Antibody Fv variants against a DUF1798 domain-containing protein

The antibody covered a surface of the DUF1798 domain-containing protein formed by a loop of aromatic and charged residues, the helix that follows it, and the end of a second helix. All structures were model-generated, and effects on binding were predicted by scoring them rather than measured.

Target sequence: MKNEALIQSSEKLMQYNNEANVKKRELTEYDFYKDMKPFVDMVDEELKKWKELAYKWIKEEKPKYIHVQQIDQVYDNLQTNVLQCFVNKGKGKRFFETHQAISYTLQNIVEQCK

Starting antibody: VH: QVQLQESGPGLVKPSETLSLTCTVSGFNMLGYYLHWVRQAPGKGLEWLGVIWNLDYAFYNTPFTSRLTISVDTSKNQFSLKLSSVTAADTAVYYCAREGVAGFDHWGQGTLVTVSS VL: EIVLTQSPDFQSVTPKEKVTITCRASQSVGNLLHWYQQKPDQSPKLLIKHASTLQSGIPSRFSGSGSGTDFTLTINSLEAEDAATYYCQQEYSSPPTFGQGTKLEIK

In silico complex, binder last:
């Protein structure tokens, strides 16, 4: 399938974004090695792969409504939210707004790849 | 060429603060976990703490009240401050980085002696 | 805190021999166990990560195996330069801990 790798990677990032949202809502104490580092490392690895695929797709396919800036925003915002979901204090409103924005952009990418 | 190098005073008086700096080159600190580890003379390795994404520090439990790890990106450095030192804090101190798994690059170590 | 117990503490070995070092964890660490080599007056050097993955630049005579609580570092044909102290390290839970070390000397 054309763009199958980008679709699969985008859907995996949507799953991670949802996992981060669940972790943010929980009041559980998190261990750096058991909880935080494995999740951060897993998401970071997929984000690097996804960004490369998305840049190539934009360059080759020139989708009408998806630009490099939105790829960079997803990359930065998800990287930030993955860190923030382990911190129970502070900026809950910004976290959830960012979560929704990530979801919206990833869904649009999947739709335009089909 | 990935390099890490510890620097700081080799002698510290009891009750004072031990302050060390790790200067890095050949990589971007933002992408890595940055660790401090120590080794008392003739003994094994003891993990002190880690800092990641420049701001998120985690410390080994006995050190949580005395230890601060911080980063200065403008100088390509990360630092350790250990307050209220005693003779038990005499050790070789290493900085190390970690990408995915394991501490893949270490500084050469610096001996710090706590003595009156 | 997860305690790692290595065996033996010390071994005097002859070049070309196969050497085996064990590391036992006080609870399961999955495959989140690493091996380091430390030569006298040097910093530790990563040999094996995730129990069995050889670090880039490390000679193939080194290998690791195991999972859960029992791990083994193997040196298939010892060379004189392998005289060092070897440490296992777990990164399963905070704090990451090291074994007490195994010192290899050349006969």
């Amino acid at each position: 399938m054309k763009n199958e790798a980008l679709i699969q990677s985008s859907e995996k990032l949507m799953q991670y974004n949802n996992e981060a949202n669940v972790k943010k809502r929980e009041l559980t104490e998190y261990d750096f090695y058991k909880d935080m580092k494995p999740f951060v490392d897993m998401v970071d690895e997929e984000l690097k792969k996804w960004k490369e695929l998305a840049y190539k797709w934009i360059k080759e396919e020139k989708p009408k409504y998806i630009h490099v800036q939105q790829i960079d925003q997803v990359y930065d915002n998800l990287q930030t939210n993955v860190l923030q979901c382990f911190v129970n204090k502070g900026k809950g409103k910004r976290f959830f707004e960012t979560h929704q924005a990530i979801s919206y952009t990833l869904q649009n990418i999947v739709e335009q790849c089909k | 060429q990935v390099q890490l190098q510890e620097s700081g005073p080799g002698l510290v008086k009891p009750s004072e603060t031990l302050s060390l700096t790790c200067t890095v080159s050949g990589f971007n600190m933002l992408g890595y976990y940055l660790h401090w580890v120590r080794q008392a003379p003739g003994k094994g390795l003891e993990w002190l703490g880690v800092i990641w994404n420049l701001d998120y520090a985690f410390y080994n439990t006995p050190f949580t009240s005395r230890l601060t790890i911080s980063v200065d990106t403008s100088k390509n450095q990360f630092s350790l401050k250990l307050s209220s030192v005693t003779a038990a804090d005499t050790a070789v101190y290493y900085c190390a980085r970690e990408g995915v798994a394991g501490f893949d690059h270490w500084g050469q170590g610096t001996l710090v002696t706590v003595s009156s | 805190e997860i305690v790692l117990t290595q065996s033996p503490d010390f071994q005097s070995v002859t070049p070309k021999e196969k050497v085996t070092i064990t590391c036992r964890a006080s609870q399961s660490v999955g495959n989140l166990l690493h091996w380091y080599q430390q030569k006298p007056d040097q910093s530790p050097k990563l040999l094996i990560k995730h129990a069995s993955t050889l670090q880039s630049g490390i000679p193939s005579r080194f290998s690791g195996s195991g999972s859960g609580t029992d791990f083994t570092l193997t040196i298939n044909s010892l060379e004189a330069e392998d005289a060092a102290t070897y440490y296992c390290q777990q990164e399963y839970s905070s704090p990451p801990t090291f074994g007490q070390g195994t010192k290899l000397e050349i006969k």

Residues are numbered sequentially along each chain, not by an antibody scheme. Each candidate was made from and compared with the template, the best design up to that point, which at first was the starting antibody.

1. With asparagine in place of heavy Phe58, the candidate was predicted to bind worse. In CDR-H2, the phenylalanine ring had rested against target Phe32 and Met36, a nonpolar pair that a small amide would probably suit poorly. The candidate could not be placed on the target reliably, so its contacts remained uncertain.

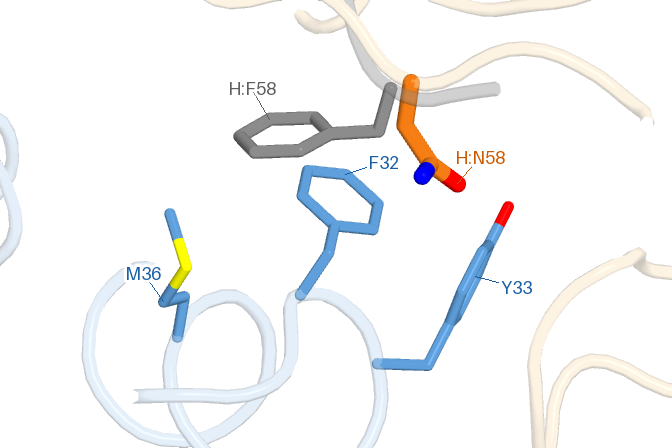
Asparagine in place of heavy Phe58 near target Phe32, Tyr33 and Met36, with the old side chain gray, the new one orange and target residues blue. These views use one predicted model apiece and draw its polar contacts as dashes; the text counts only contacts that most of the models share.

2. Arginine in place of heavy Trp52 gave far better predicted binding. The CDR-H2 tryptophan had lain against target Phe32, Val40 and Leu83. Arginine kept the Leu83 contact and formed a salt bridge with target Asp44. Its long chain and charged tip apparently suited a spot where nonpolar surface borders an acid. This candidate became the template.

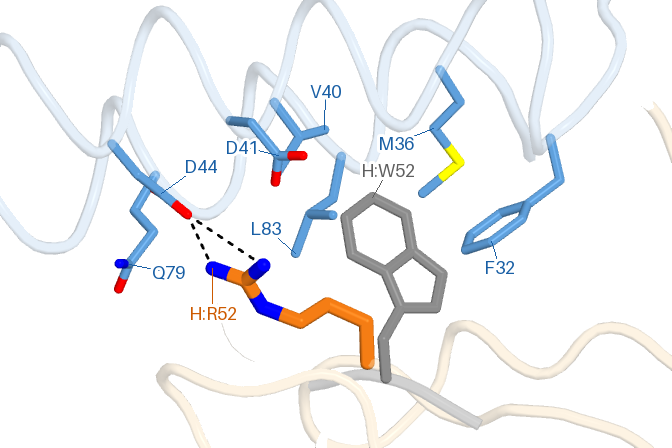
Arginine in place of heavy Trp52, with target Phe32, Val40, Asp44 and Leu83.

3. A candidate with asparagine in place of heavy Arg52 was predicted to bind far worse. The short, neutral side chain still met target Leu83 but could not pair with Asp44, supporting a role for that salt bridge. Heavy Glu98 also lost its salt bridge to target Lys37, heavy Tyr33 stopped packing against target Asp41, and heavy Leu54 took over from heavy Asn53 at Leu83. Arginine was retained.

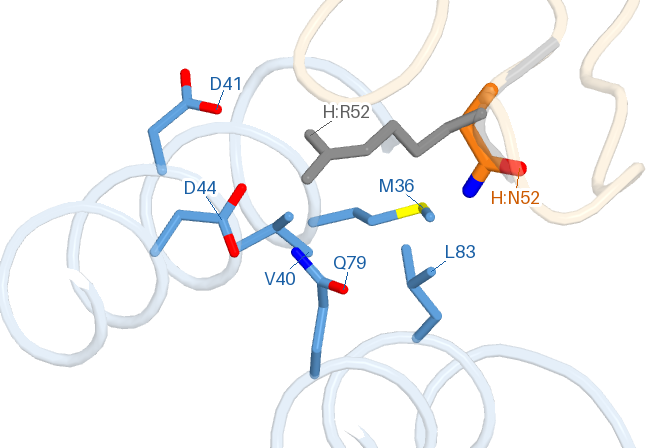
Asparagine in place of heavy Arg52, with target Asp41, Asp44 and Leu83.

4. Glutamate in place of heavy Ala101, combined with tyrosine in place of light Ser93, made predicted binding worse. The CDR-H3 alanine had grazed target Lys37, and the CDR-L3 serine had leaned on target Lys34. Neither replacement held a stable contact. Heavy Phe58 also left target Met36, and light Glu91 lost its hydrogen bond to target Tyr33. The loss could not be assigned to either mutation alone.

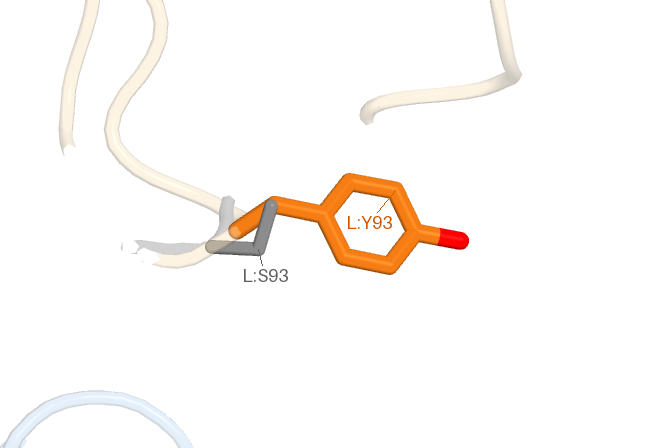
Tyrosine in place of light Ser93, with the old binder laid onto the new pose and no target residue near enough to draw.

5. With isoleucine in place of heavy Val50, the antibody was predicted to bind worse. Both side chains reached target Phe32 from CDR-H2, but heavy Phe58 now lost contact with target Met36. The extra methylene may have crowded a nonpolar cluster that valine already filled.

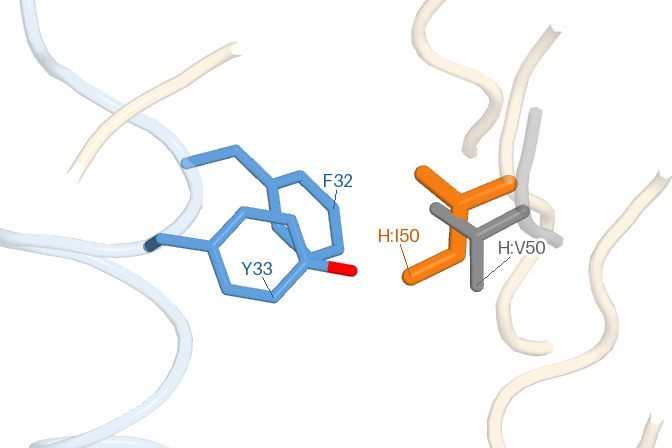
Isoleucine in place of heavy Val50, beside target Phe32 and Tyr33.

6. Pairing glycine in place of heavy Val50 with glutamine in place of light Ser93 produced a candidate predicted to bind far worse. Glycine gave up valine's contact with target Phe32. Glutamine stayed against target Lys34, and light Ser94 gained a backbone hydrogen bond to target Asp31. A gap beside Phe32 was a plausible cause, although the mutations were not tested separately.

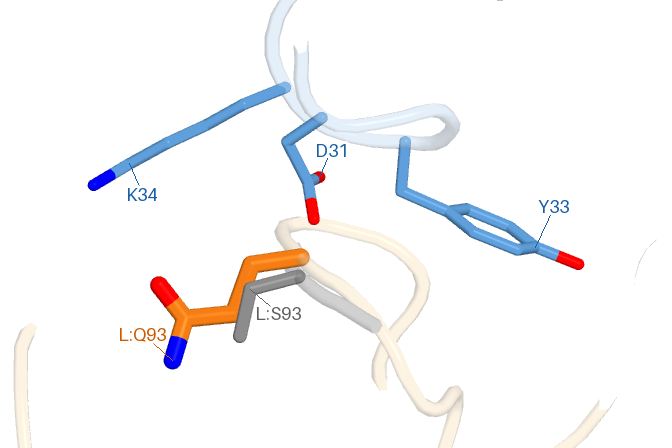
Glutamine in place of light Ser93, with target Asp31, Tyr33 and Lys34.

7. Glycine in place of heavy Phe58 led to worse predicted binding. Removing the ring ended its contacts with target Phe32 and Met36. Heavy Tyr56 picked up Phe32 but let go of target Leu83, and light Ser94 lost a hydrogen bond to target Asp31. Together with the asparagine result, this suggested that the position needed nonpolar bulk.

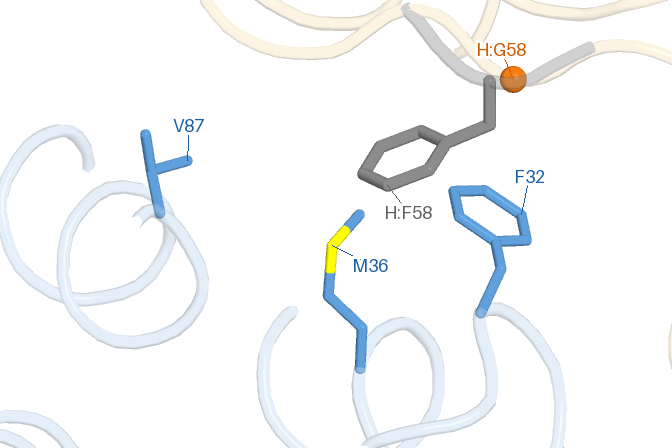
Glycine in place of heavy Phe58, near target Phe32, Met36 and Val87.

8. The candidate carrying lysine in place of heavy Val50 and glycine in place of light Ser93 was predicted to bind far worse. The original residues had touched target Phe32 and Lys34, respectively, but modelling gave no dependable arrangement for the new complex. Burying a long, charged side chain beside Phe32 could be costly, though a contribution from the glycine could not be excluded.

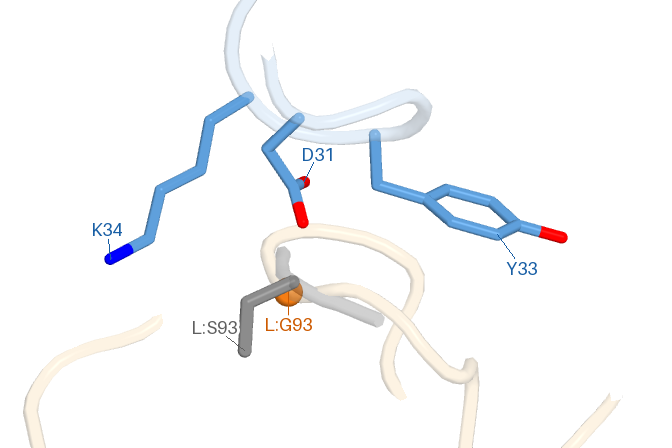
Glycine in place of light Ser93, with the variant laid onto the earlier design's pose near target Asp31, Tyr33 and Lys34.

9. Leucine in place of light Tyr92 left predicted binding about the same. The CDR-L3 tyrosine had packed against target Lys34, whereas leucine only brushed target Tyr33 and Lys34. The ring therefore seemed to contribute little. The template kept tyrosine.

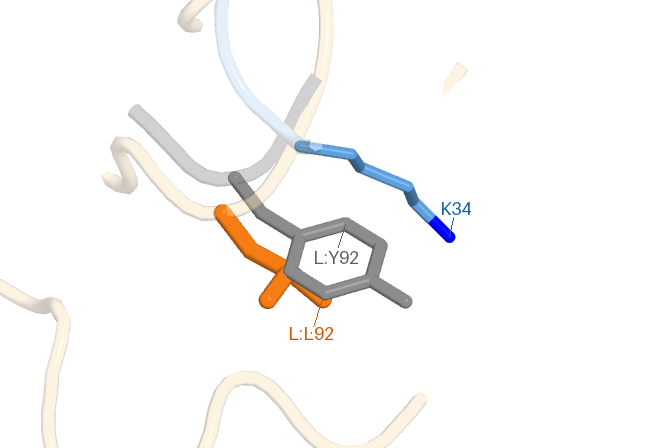
Leucine in place of light Tyr92, beside target Lys34.

10. With valine in place of heavy Tyr56, the candidate was predicted to bind better. The CDR-H2 tyrosine had covered target Leu83, Gln84 and Val87. Valine met Met36, Leu83 and Val87, a wholly nonpolar set that probably suited its compact shape. Hydrogen bonds appeared from heavy Asp55 to target Gln84, heavy Glu98 to target Tyr33, and the heavy Gly99 backbone to target Lys37, although Glu98 lost its salt bridge to that lysine. This candidate, carrying heavy Arg52 and Val56, became the template.

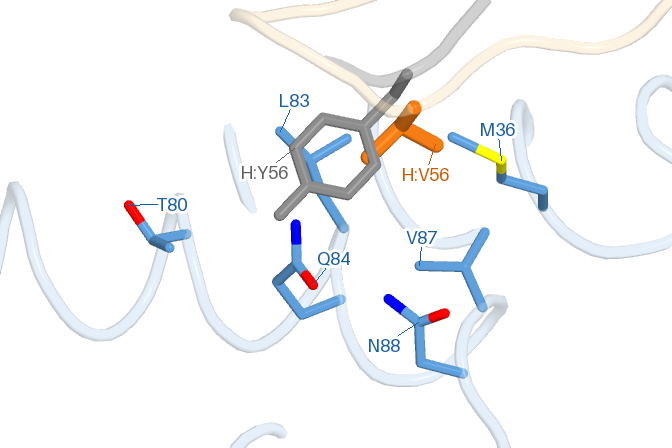
Valine in place of heavy Tyr56, with target Met36, Leu83, Gln84 and Val87.

11. Lysine in place of heavy Arg52, together with isoleucine in place of heavy Val56, worsened predicted binding. Lysine preserved the salt bridge to target Asp44 and the contact with Leu83, while isoleucine kept target Leu83 but lost Met36 and Val87. The hydrogen bonds gained in candidate 10 also disappeared. A poorer fit at position 56 was plausible, but either conservative mutation could have contributed.

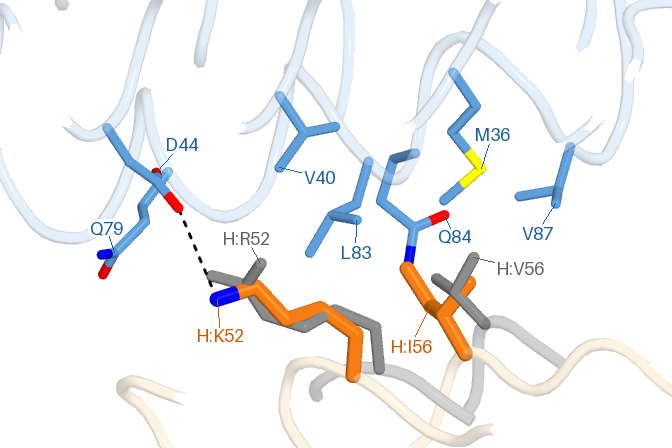
Lysine in place of heavy Arg52 and isoleucine in place of heavy Val56, with target Met36, Asp44, Leu83 and Val87.

12. Threonine in place of heavy Val100 made no appreciable difference to predicted binding. This CDR-H3 position hydrogen-bonded to target Lys37 through its backbone in both designs, which may explain why a similarly shaped side chain was tolerated. The bonds from heavy Glu98 to target Tyr33 and heavy Gly99 to Lys37 were lost without evident cost. The mutation was not carried forward.

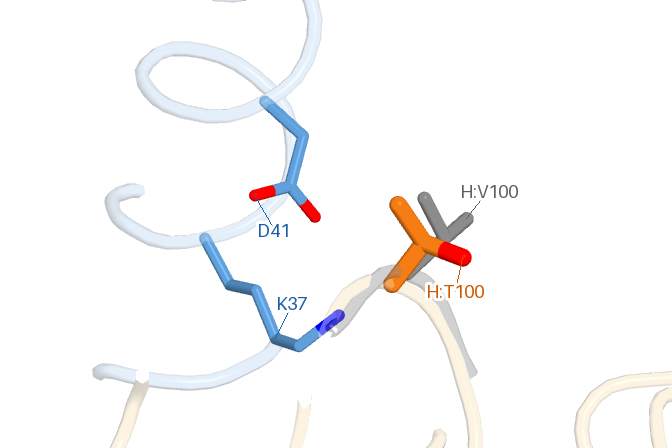
Threonine in place of heavy Val100, near target Lys37 and Asp41.

13. Given asparagine in place of light Ser94, the antibody was predicted to bind worse. The CDR-L3 serine had made a backbone hydrogen bond to target Asp31, whereas asparagine only skimmed Asp31 and target Tyr33. Heavy Glu98 and Gly99 again lost their hydrogen bonds. Since that had been tolerated in candidate 12, the broken link to Asp31 was the likelier cause.

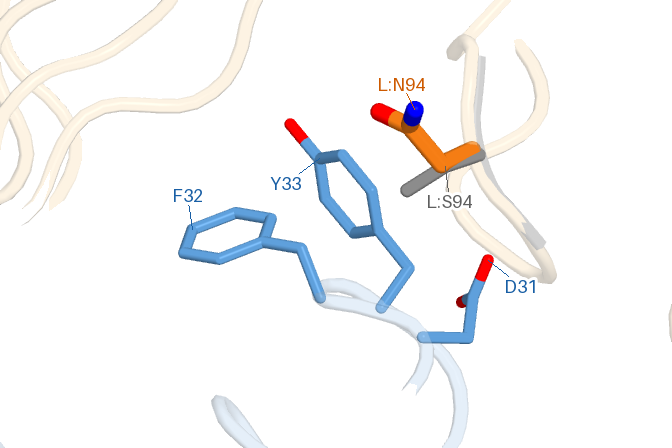
Asparagine in place of light Ser94, with target Asp31, Phe32 and Tyr33.

14. Phenylalanine in place of light Ser93 and isoleucine in place of light Ser94 yielded a candidate predicted to bind far worse. Phenylalanine kept contact with target Lys34 and added Asp31, while isoleucine settled against target Phe32 and Tyr33 without the backbone bond to Asp31. Light Tyr92 left Lys34, and heavy Glu98 lost its bond to target Tyr33. The pair's added nonpolar contact apparently could not replace hydrogen bonding at this charged loop.

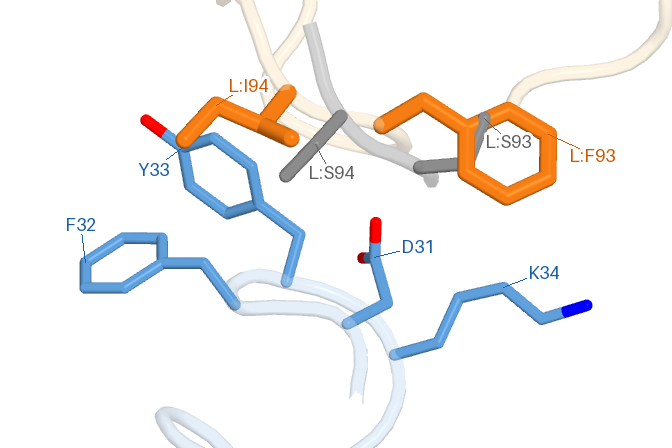
Phenylalanine in place of light Ser93 and isoleucine in place of light Ser94, with target Asp31, Phe32, Tyr33 and Lys34.

15. With threonine in place of light Tyr92, the candidate was predicted to bind about as well as the template. Tyrosine's packing against target Lys34 gave way to marginal contact with target Tyr33 and Lys34, and light Ser93 also came away from the lysine. As with leucine, packing there appeared dispensable. The template was unchanged.

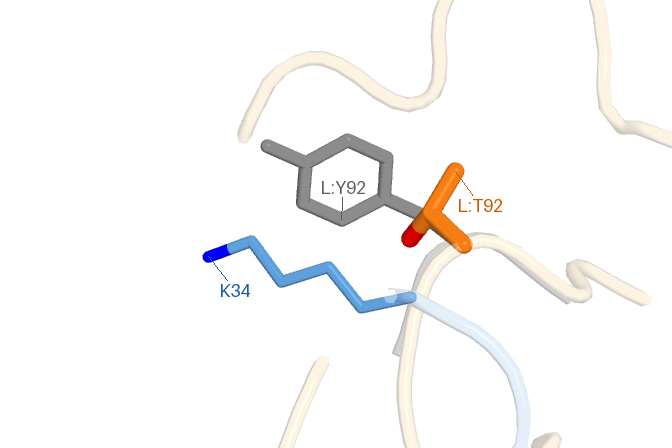
Threonine in place of light Tyr92, beside target Lys34.

16. Isoleucine in place of heavy Asn53 had essentially no effect on predicted binding. Both residues contacted target Leu83 from CDR-H2. Heavy Leu54 gained contact with target Thr80 while heavy Asp55 lost its hydrogen bond to target Gln84, changes that may have offset each other. Asparagine stayed in the template.

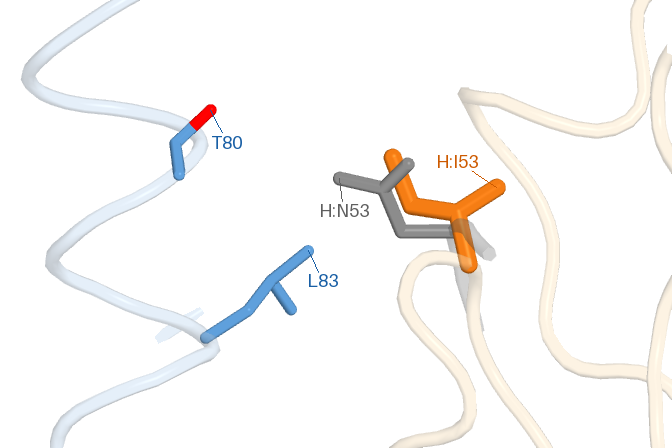
Isoleucine in place of heavy Asn53, near target Thr80 and Leu83.

17. A candidate with glycine in place of both heavy Asn53 and light Pro96 was predicted to bind better. The asparagine had rested on target Leu83 and the CDR-L3 proline on target Tyr33, and both contacts became faint. Heavy Trp47, in the framework, now met target Tyr33, and heavy Arg52 reached target Met36, while heavy Glu98 and Gly99 lost their hydrogen bonds. Added flexibility may have let neighboring residues settle, but the contacts did not clearly explain the gain, and neither glycine was tested alone. Both were carried forward.

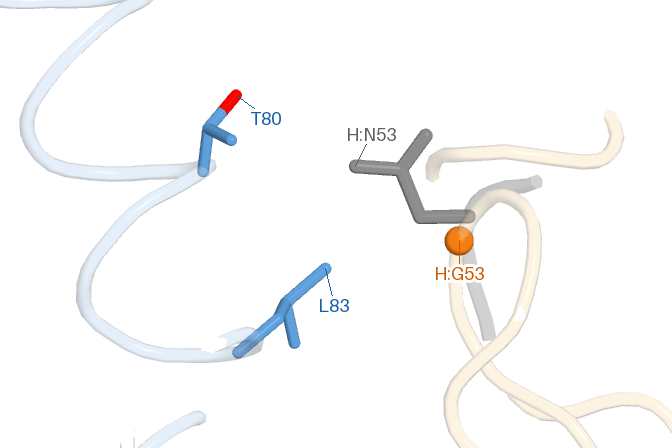
Glycine in place of heavy Asn53, near target Thr80 and Leu83.

Candidate 17 was the best design overall. It carried arginine in place of heavy Trp52, valine in place of heavy Tyr56, and glycine in place of heavy Asn53 and light Pro96. Its interface was modelled with confidence, and it was predicted to bind far better than the starting antibody.

Final antibody: VH: QVQLQESGPGLVKPSETLSLTCTVSGFNMLGYYLHWVRQAPGKGLEWLGVIRGLDVAFYNTPFTSRLTISVDTSKNQFSLKLSSVTAADTAVYYCAREGVAGFDHWGQGTLVTVSS VL: EIVLTQSPDFQSVTPKEKVTITCRASQSVGNLLHWYQQKPDQSPKLLIKHASTLQSGIPSRFSGSGSGTDFTLTINSLEAEDAATYYCQQEYSSPGTFGQGTKLEIK

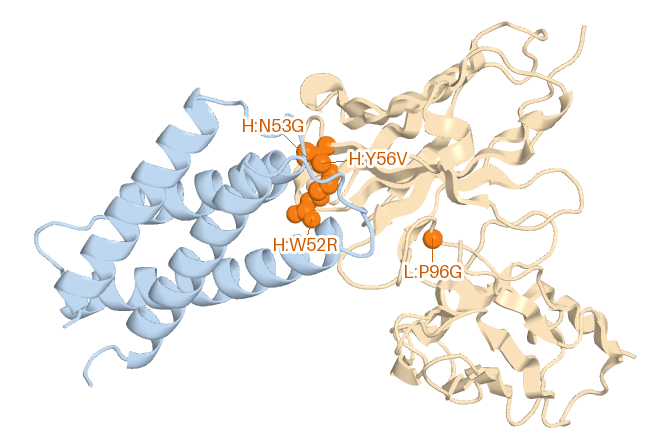
The whole final complex, with the target pale blue, the antibody pale orange and the side chains that differ from the start as orange spheres.

Against this target, the predictions favored a CDR-H2 that combined a salt bridge with closely fitted nonpolar packing. Heavy position 52 did best with arginine, reaching target Asp44 while lying against Leu83. Valine suited heavy 56, among target Met36, Leu83 and Val87, and valine at heavy 50 and phenylalanine at heavy 58 covered target Phe32.

Around that core, the predictions favored serine at light 94, hydrogen-bonded to target Asp31. The final model also held hydrogen bonds from heavy Tyr33 to target Asp41, heavy Asp55 to target Gln84 and light Glu91 to target Tyr33, although those antibody positions were never varied. Light 92 and heavy 100 tolerated the replacements tried, and glycines at heavy 53 and light 96 were favored as a pair.

The predictions argued against a short, neutral residue at heavy 52, loss of the ring at heavy 58, and larger side chains at heavy 50 or light 94. Glycine or lysine at heavy 50 and replacements of light Ser93 also looked worth avoiding, but that evidence came only from paired mutations.